# Side-chain substitutions in a minibinder for adenosylcobinamide kinase

The target was adenosylcobinamide kinase from Thermoactinomycetaceae: MIRLVTGGIRSGKSKYAEELAHQLGSRVCYVATGVITDQEMENRVKRHQQRRPENWRVLEESVCLAESVKQVKEPVLLIDCLSTWTTNRLMELSPEQTDADQGEFERKMGEEAGELVQALQGKEAVIVTSETGLGGIQVSKIGRMFQDALGTVNQKVAASADEVWMTVAGVPWRVKG

The starting design was a 63-residue minibinder: MSKRMLKYILQNLIMGGELAETDEDRERMNRIVKDEFGEPFDYYMERPDAHDRLYKRISKMLH

The predicted pose of the binder on its target:
């Protein structure tokens, strides 16, 4: 069963996703897609000690998300998050590939989102993503490529998700399922 | 500067600083970027041309 949790910055989406994963079972694999520095790890530990059980396994995977989740044995996955996963994949492009892109990145990410959904069949998954605002005409090309690709990823995952939740100011709203 | 920190800066350039969850985290990122690249992180986020140039500069350092 796939549950997608989306929302804006500081909307409470990660907190709610952690609550959902905790309700699903005691054996959870936390799949971290963000880059973790030593300072970032310390800050995250302090902020998450009150929310996330210490016994959850942490799997760091920045790029090969679908392949890595196939190897997870825990019955519950918390994937945090599609936004940082999309940035990691975008960062693999050279400056030349970025300048030349005309939608190829978006199409590739849509395909990989489909592969992720397939890899999650038969598992309980809570997936965190972002709603990102547009900066209008001043948004850089890399920013536009990110927004287009994340939008496609979110639509592909949401289409297959059993539930979709939106957090607004700390309040979760089930918009699908 | 470590590759991990450079990647963290790139992620925030793409995501508008979302990974700097607190004001303290944001201020730290501003100082780190200023010390290494001459201007704080927020300077680049407000200026699309500068943002694009910083992104490409750091991307080349990682490739």

Binder helix 1 lay across target T87, L90, M91 and F146, a largely nonpolar patch. The following loop met the target's basic K13, R44 and R47, while helix 4 reached target P95, D99, S140 and I142. All structures and effects were computed by predicting and comparing interfaces, and none was measured. Each round modified the running best, initially the starting design.

Round 1. The substitution was R to E at position 4, in helix 1, where arginine had touched target V35 and hydrogen-bonded to the backbone of target I36. Predicted binding was enhanced, and this mutant became the running best. Glutamate only grazed the target, but binder Y8 gained contact with target M41, and binder Q11 with target T87. Other contacts disappeared, leaving the cause unclear.

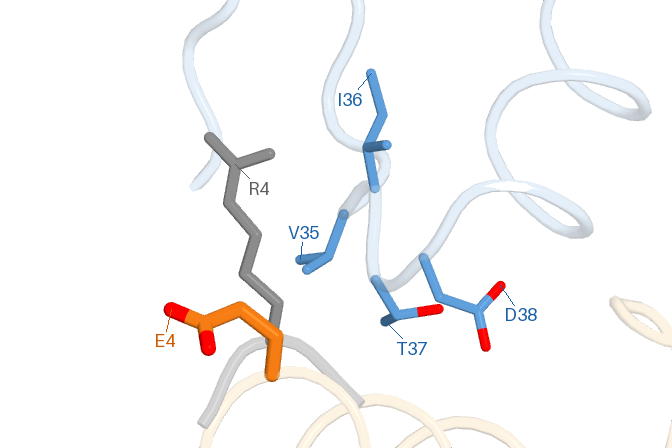
R to E at position 4 is shown near target V35, I36 and T37, with the old side chain gray, the new one orange and target residues blue. Dashes in these pictures mark polar contacts in a single prediction; the text counts only contacts that most of the models share.

Round 2. M to L at position 15 replaced a helix 1 residue resting against target S83, T84, T87 and F146. It seemed binding-neutral in the prediction and was not kept. Leucine reached only target S83 and F146, so a shorter hydrophobic side chain apparently sufficed.

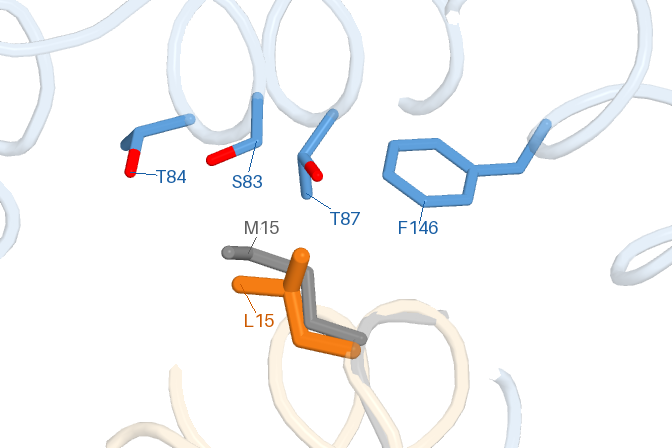
M to L at position 15 is shown with target S83, T84, T87 and F146.

Round 3. Helix 4 received Y to F at position 55 and R to E at position 57. Tyrosine had touched target I142, while arginine had no lasting partner. The model suggested lower affinity, and the pair was dropped. Phenylalanine touched target I142 and T98, and glutamate found no partner. The missing hydroxyl or the charge reversal could have been responsible, but the contacts did not explain the decline.

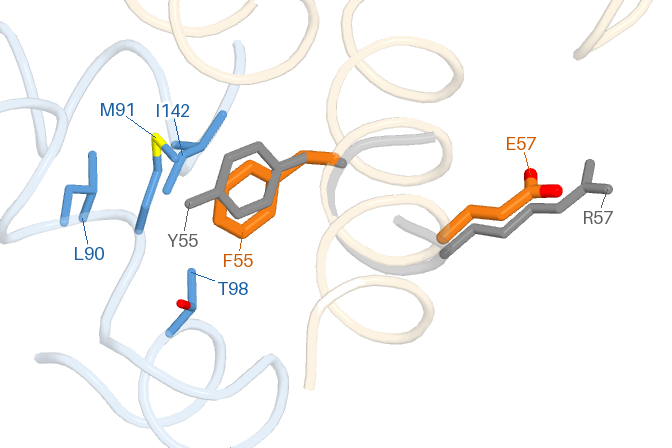
Y to F at position 55 and R to E at position 57 are shown with target T98 and I142.

Round 4. E to F at position 21 altered a loop residue that formed a salt bridge with target R44 and hydrogen bonds with target H48 and R10. With phenylalanine in place, computed binding stayed level, and glutamate was retained. Only the bond from the binder backbone to target R10 survived, suggesting that the side-chain interactions added little.

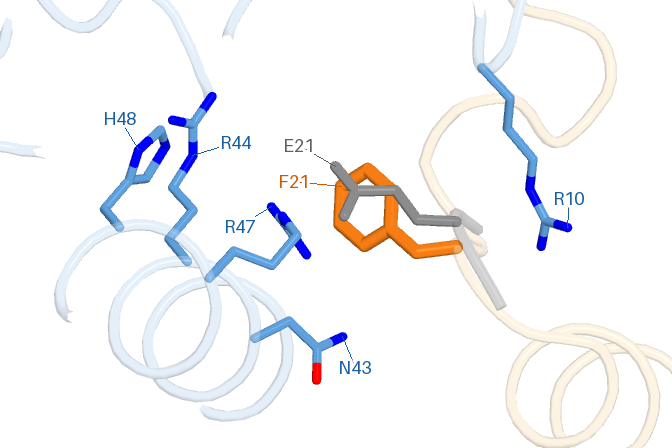
E to F at position 21 is shown with target R10, R44 and H48.

Round 5. D to Q at position 25, in helix 2, accompanied Y to F at position 55. Aspartate had paired with target R47, and tyrosine had touched target I142. The mutant's predicted binding was diminished, and it was discarded. Glutamine lost the salt bridge, while phenylalanine kept its contact. That bridge had also vanished harmlessly in rounds 2 and 4, so suspicion fell on the missing tyrosine hydroxyl.

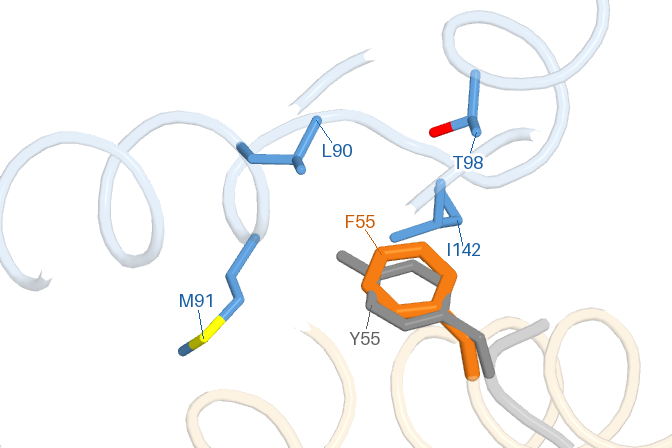
Y to F at position 55 is shown with target L90, M91, T98 and I142.

Round 6. L to V at position 10 was combined with E to I at position 18. Leucine had touched target M91, while the loop glutamate had touched target I9 and bonded to target K13 and S130. The pair seemed to hurt modelled binding and was dropped. Both nonpolar contacts persisted, but isoleucine could form neither the salt bridge nor the hydrogen bond, a likely source of the loss.

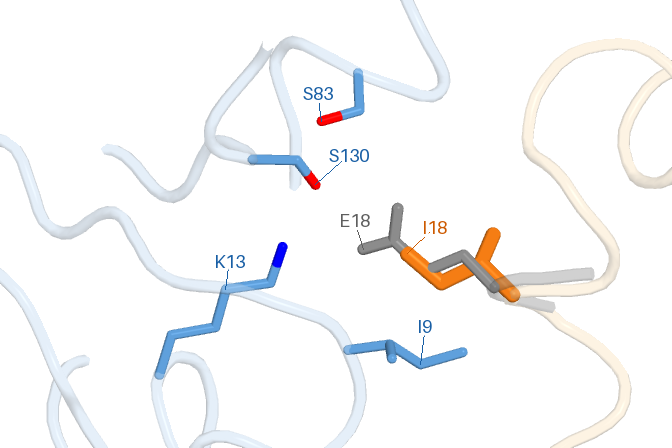
E to I at position 18 is shown with target I9, K13 and S130.

Round 7. L to F at position 19 came with H to Y at position 51. The loop leucine's backbone had hydrogen-bonded to target R44, and the helix 4 histidine to target S140. The model put affinity lower than before, so neither was kept. Phenylalanine added contact with target T84, whereas tyrosine touched target S140 without bonding, and binder D52 lost contacts too. Helix 4 may have been less well seated.

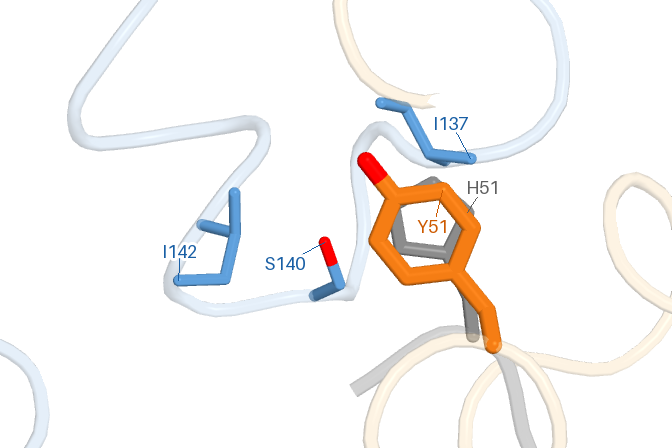
H to Y at position 51 is shown with target I137, S140 and I142.

Round 8. A to L at position 20 joined D to Y at position 52. The loop alanine had no lasting partner, while aspartate, in helix 4, had contacted target S140, K141 and I142. With both in place, predicted binding rose, giving a new running best. Leucine remained unengaged, but tyrosine lay against target T98, K141 and I142 and hydrogen-bonded to target D99. Its ring plausibly bridged these two target segments, although neither substitution was tested alone.

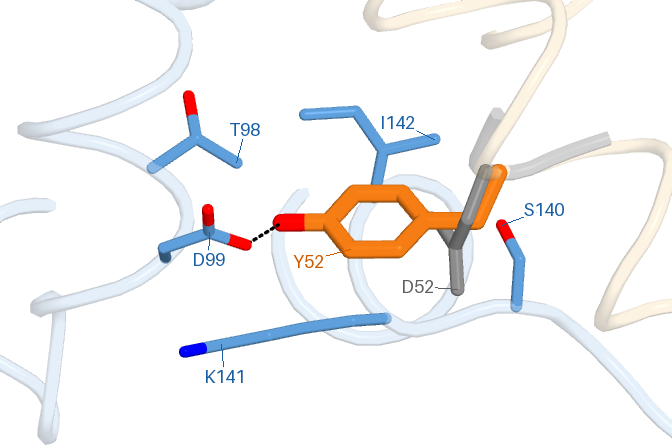
D to Y at position 52 is shown with target T98, D99, K141 and I142.

Round 9. M to L at position 15 was paired with E to H at position 18. Methionine had covered the patch around target F146, and glutamate had bonded to target K13 and S130. Computed binding was diminished, and the mutant was set aside. Leucine touched target T87 and F146, and histidine only target I9. Since leucine alone had been tolerated, losing the glutamate's bonds was the likelier cause.

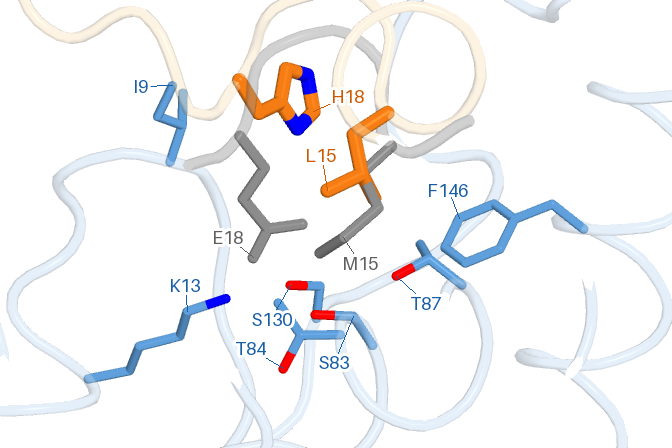
M to L at position 15 and E to H at position 18 are shown with target K13, T87, S130 and F146.

Round 10. E to A at position 4 and E to N at position 21 removed two acids, the first touching target T37 and the second paired with target R44 and R47. The prediction appeared binding-neutral, and the running best stood. Alanine scarcely reached the target, and asparagine kept only its backbone bond to target R10. New bonds from binder T22 and E24 to target R44 may have compensated.

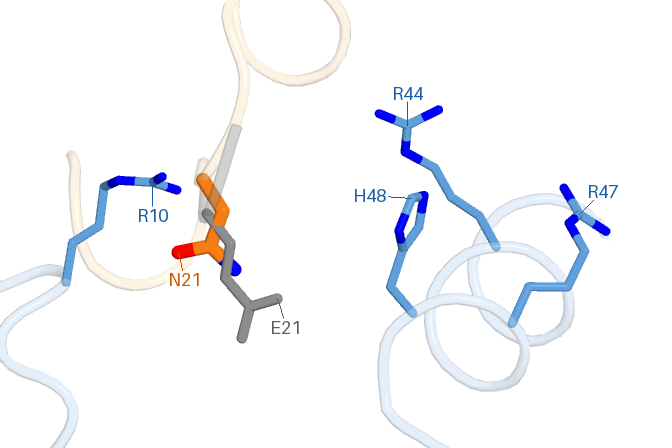
E to N at position 21 is shown with target R10, R44, R47 and H48.

Round 11. G to F at position 17 and H to F at position 63 changed two loop residues. Glycine had grazed target I9, while histidine had touched target S94 and bonded to the backbone of target E92. The model left affinity about where it was, and neither was kept. Binder F17 remained peripheral, while binder F63 lay against target L93 and S94, perhaps offsetting the lost hydrogen bond.

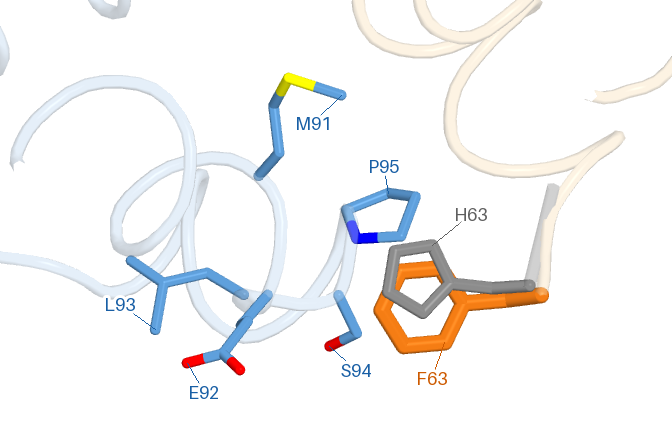
H to F at position 63 is shown with target E92, L93 and S94.

Round 12. E to D at position 4 and S to T at position 59 replaced residues touching target T37 and P95, respectively. With these in place, modelled binding fell, and both were dropped. Threonine kept its contact, but the shorter aspartate only brushed the target. Contacts shifted along helix 1 without revealing a clear cause.

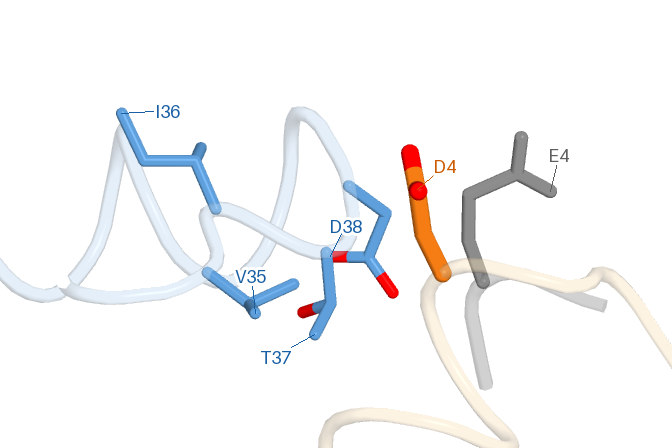
E to D at position 4 is shown with target V35, I36 and T37.

Round 13. G to L at position 17, near target I9, accompanied Y to V at position 55, against target I142. Predicted binding was greatly diminished, and the mutant was discarded. Both new residues kept those neighbours, but binder Y8, L19 and E21 lost contacts. Bulk at position 17 had been tolerated in round 11, making removal of the tyrosine the stronger suspect.

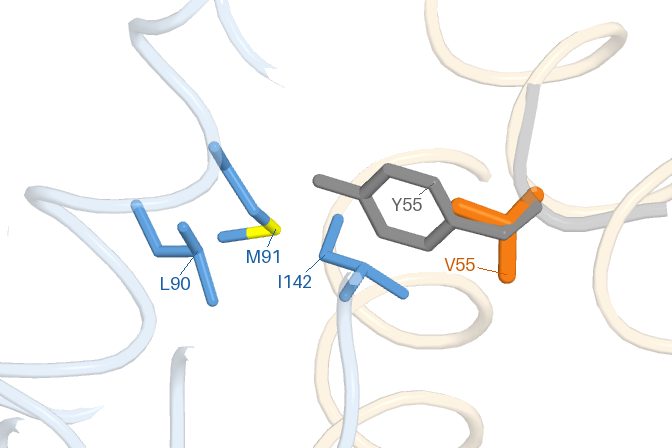
Y to V at position 55 is shown with target L90, M91 and I142.

Round 14. I to Q at position 14 and M to S at position 15 replaced residues that together covered target S83, T84, T87, L90, M91 and F146. The pair seemed to hurt computed binding severely and was dropped. Glutamine reached target I142 but left target L90 and M91, and serine made almost no contact. Polar side chains probably covered this hydrophobic surface poorly.

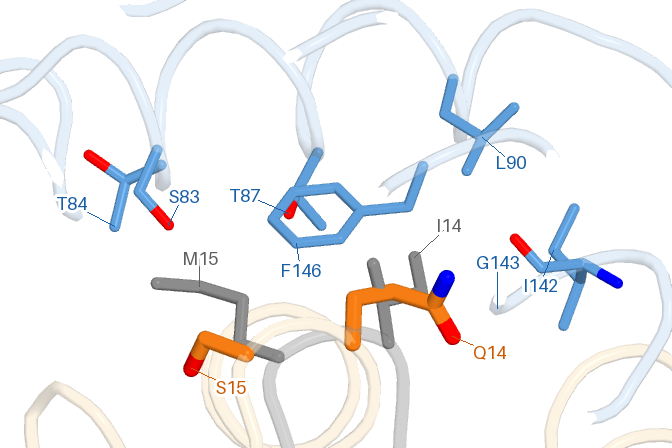
I to Q at position 14 and M to S at position 15 are shown with target T87, L90, I142 and F146.

Round 15. T to Q at position 22 lengthened a loop residue that had skimmed target R10. The model suggested little change in affinity, and threonine stayed. Glutamine merely brushed target R10 and R47, consistent with a peripheral position.

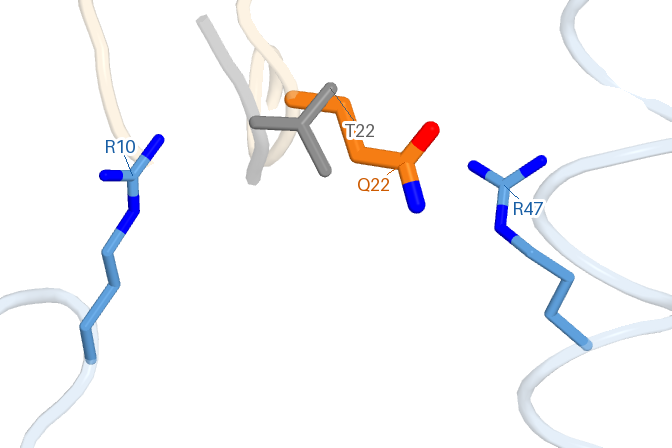
T to Q at position 22 is shown with target R10 and R47.

Round 16. Helix 1 received Y to W at position 8 and I to L at position 14. Tyrosine had touched target M41, and isoleucine target T87, L90, M91 and F146. With both in place, predicted binding rose, and this became the running best. Tryptophan added target R44, while leucine exchanged target M91 for I142. The broader ring, the altered branching or both may have improved the fit.

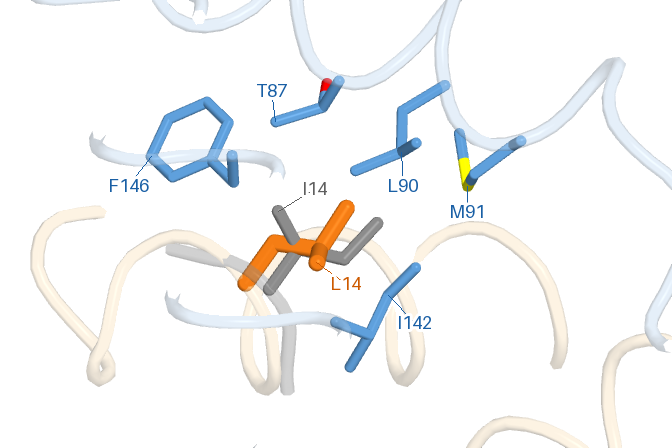
I to L at position 14 is shown with target L90, M91, I142 and F146.

Round 17. Q to T at position 11 shortened a helix 1 residue that hydrogen-bonded to target T87 and N88 and touched target M91. Predicted binding was preserved, and glutamine was retained. Threonine made only glancing contacts, but binder M5 and W8 reached target T37 and I36, respectively, possibly compensating.

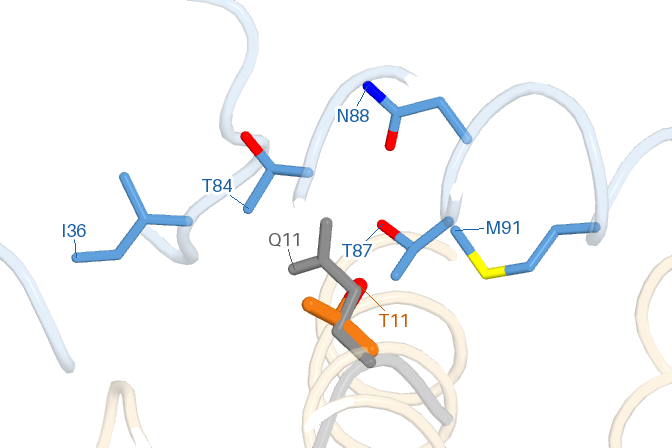
Q to T at position 11 is shown with target T87, N88 and M91.

The best design came from round 16 and carried the new residues E4, W8, L14, L20 and Y52. Its interface was confidently modelled, and its predicted binding was far better than at the start. Its sequence was: MSKEMLKWILQNLLMGGELLETDEDRERMNRIVKDEFGEPFDYYMERPDAHYRLYKRISKMLH

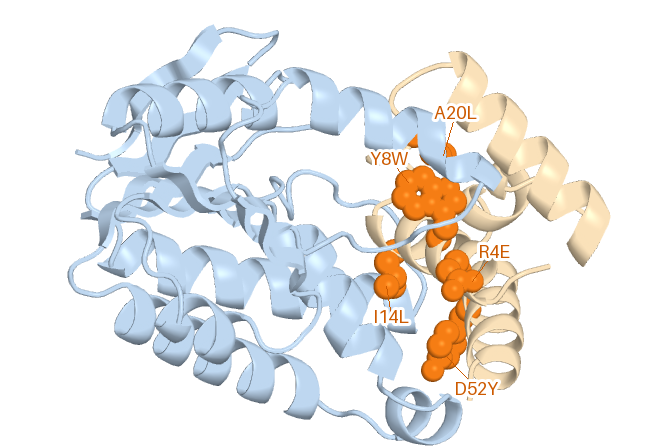
The final complex is shown with the target pale blue, the binder pale orange and side chains differing from the start as orange spheres.

For this target, the predictions favored hydrophobic side chains at binder positions 14 and 15, over target T87, L90 and F146, and glutamate at position 18, facing target K13 and S130. They also favored designs with binder W8 against target M41 and R44, binder H51 bonded to target S140, and binder Y52 and Y55 around target I142. Glutamate was preferred to arginine at position 4, whereas positions 11, 21, 22 and 63 tolerated the replacements tried. Mostly on the evidence of paired substitutions, the changes to avoid were making positions 14 and 15 polar, removing the acid at position 18, and replacing the tyrosine at position 55.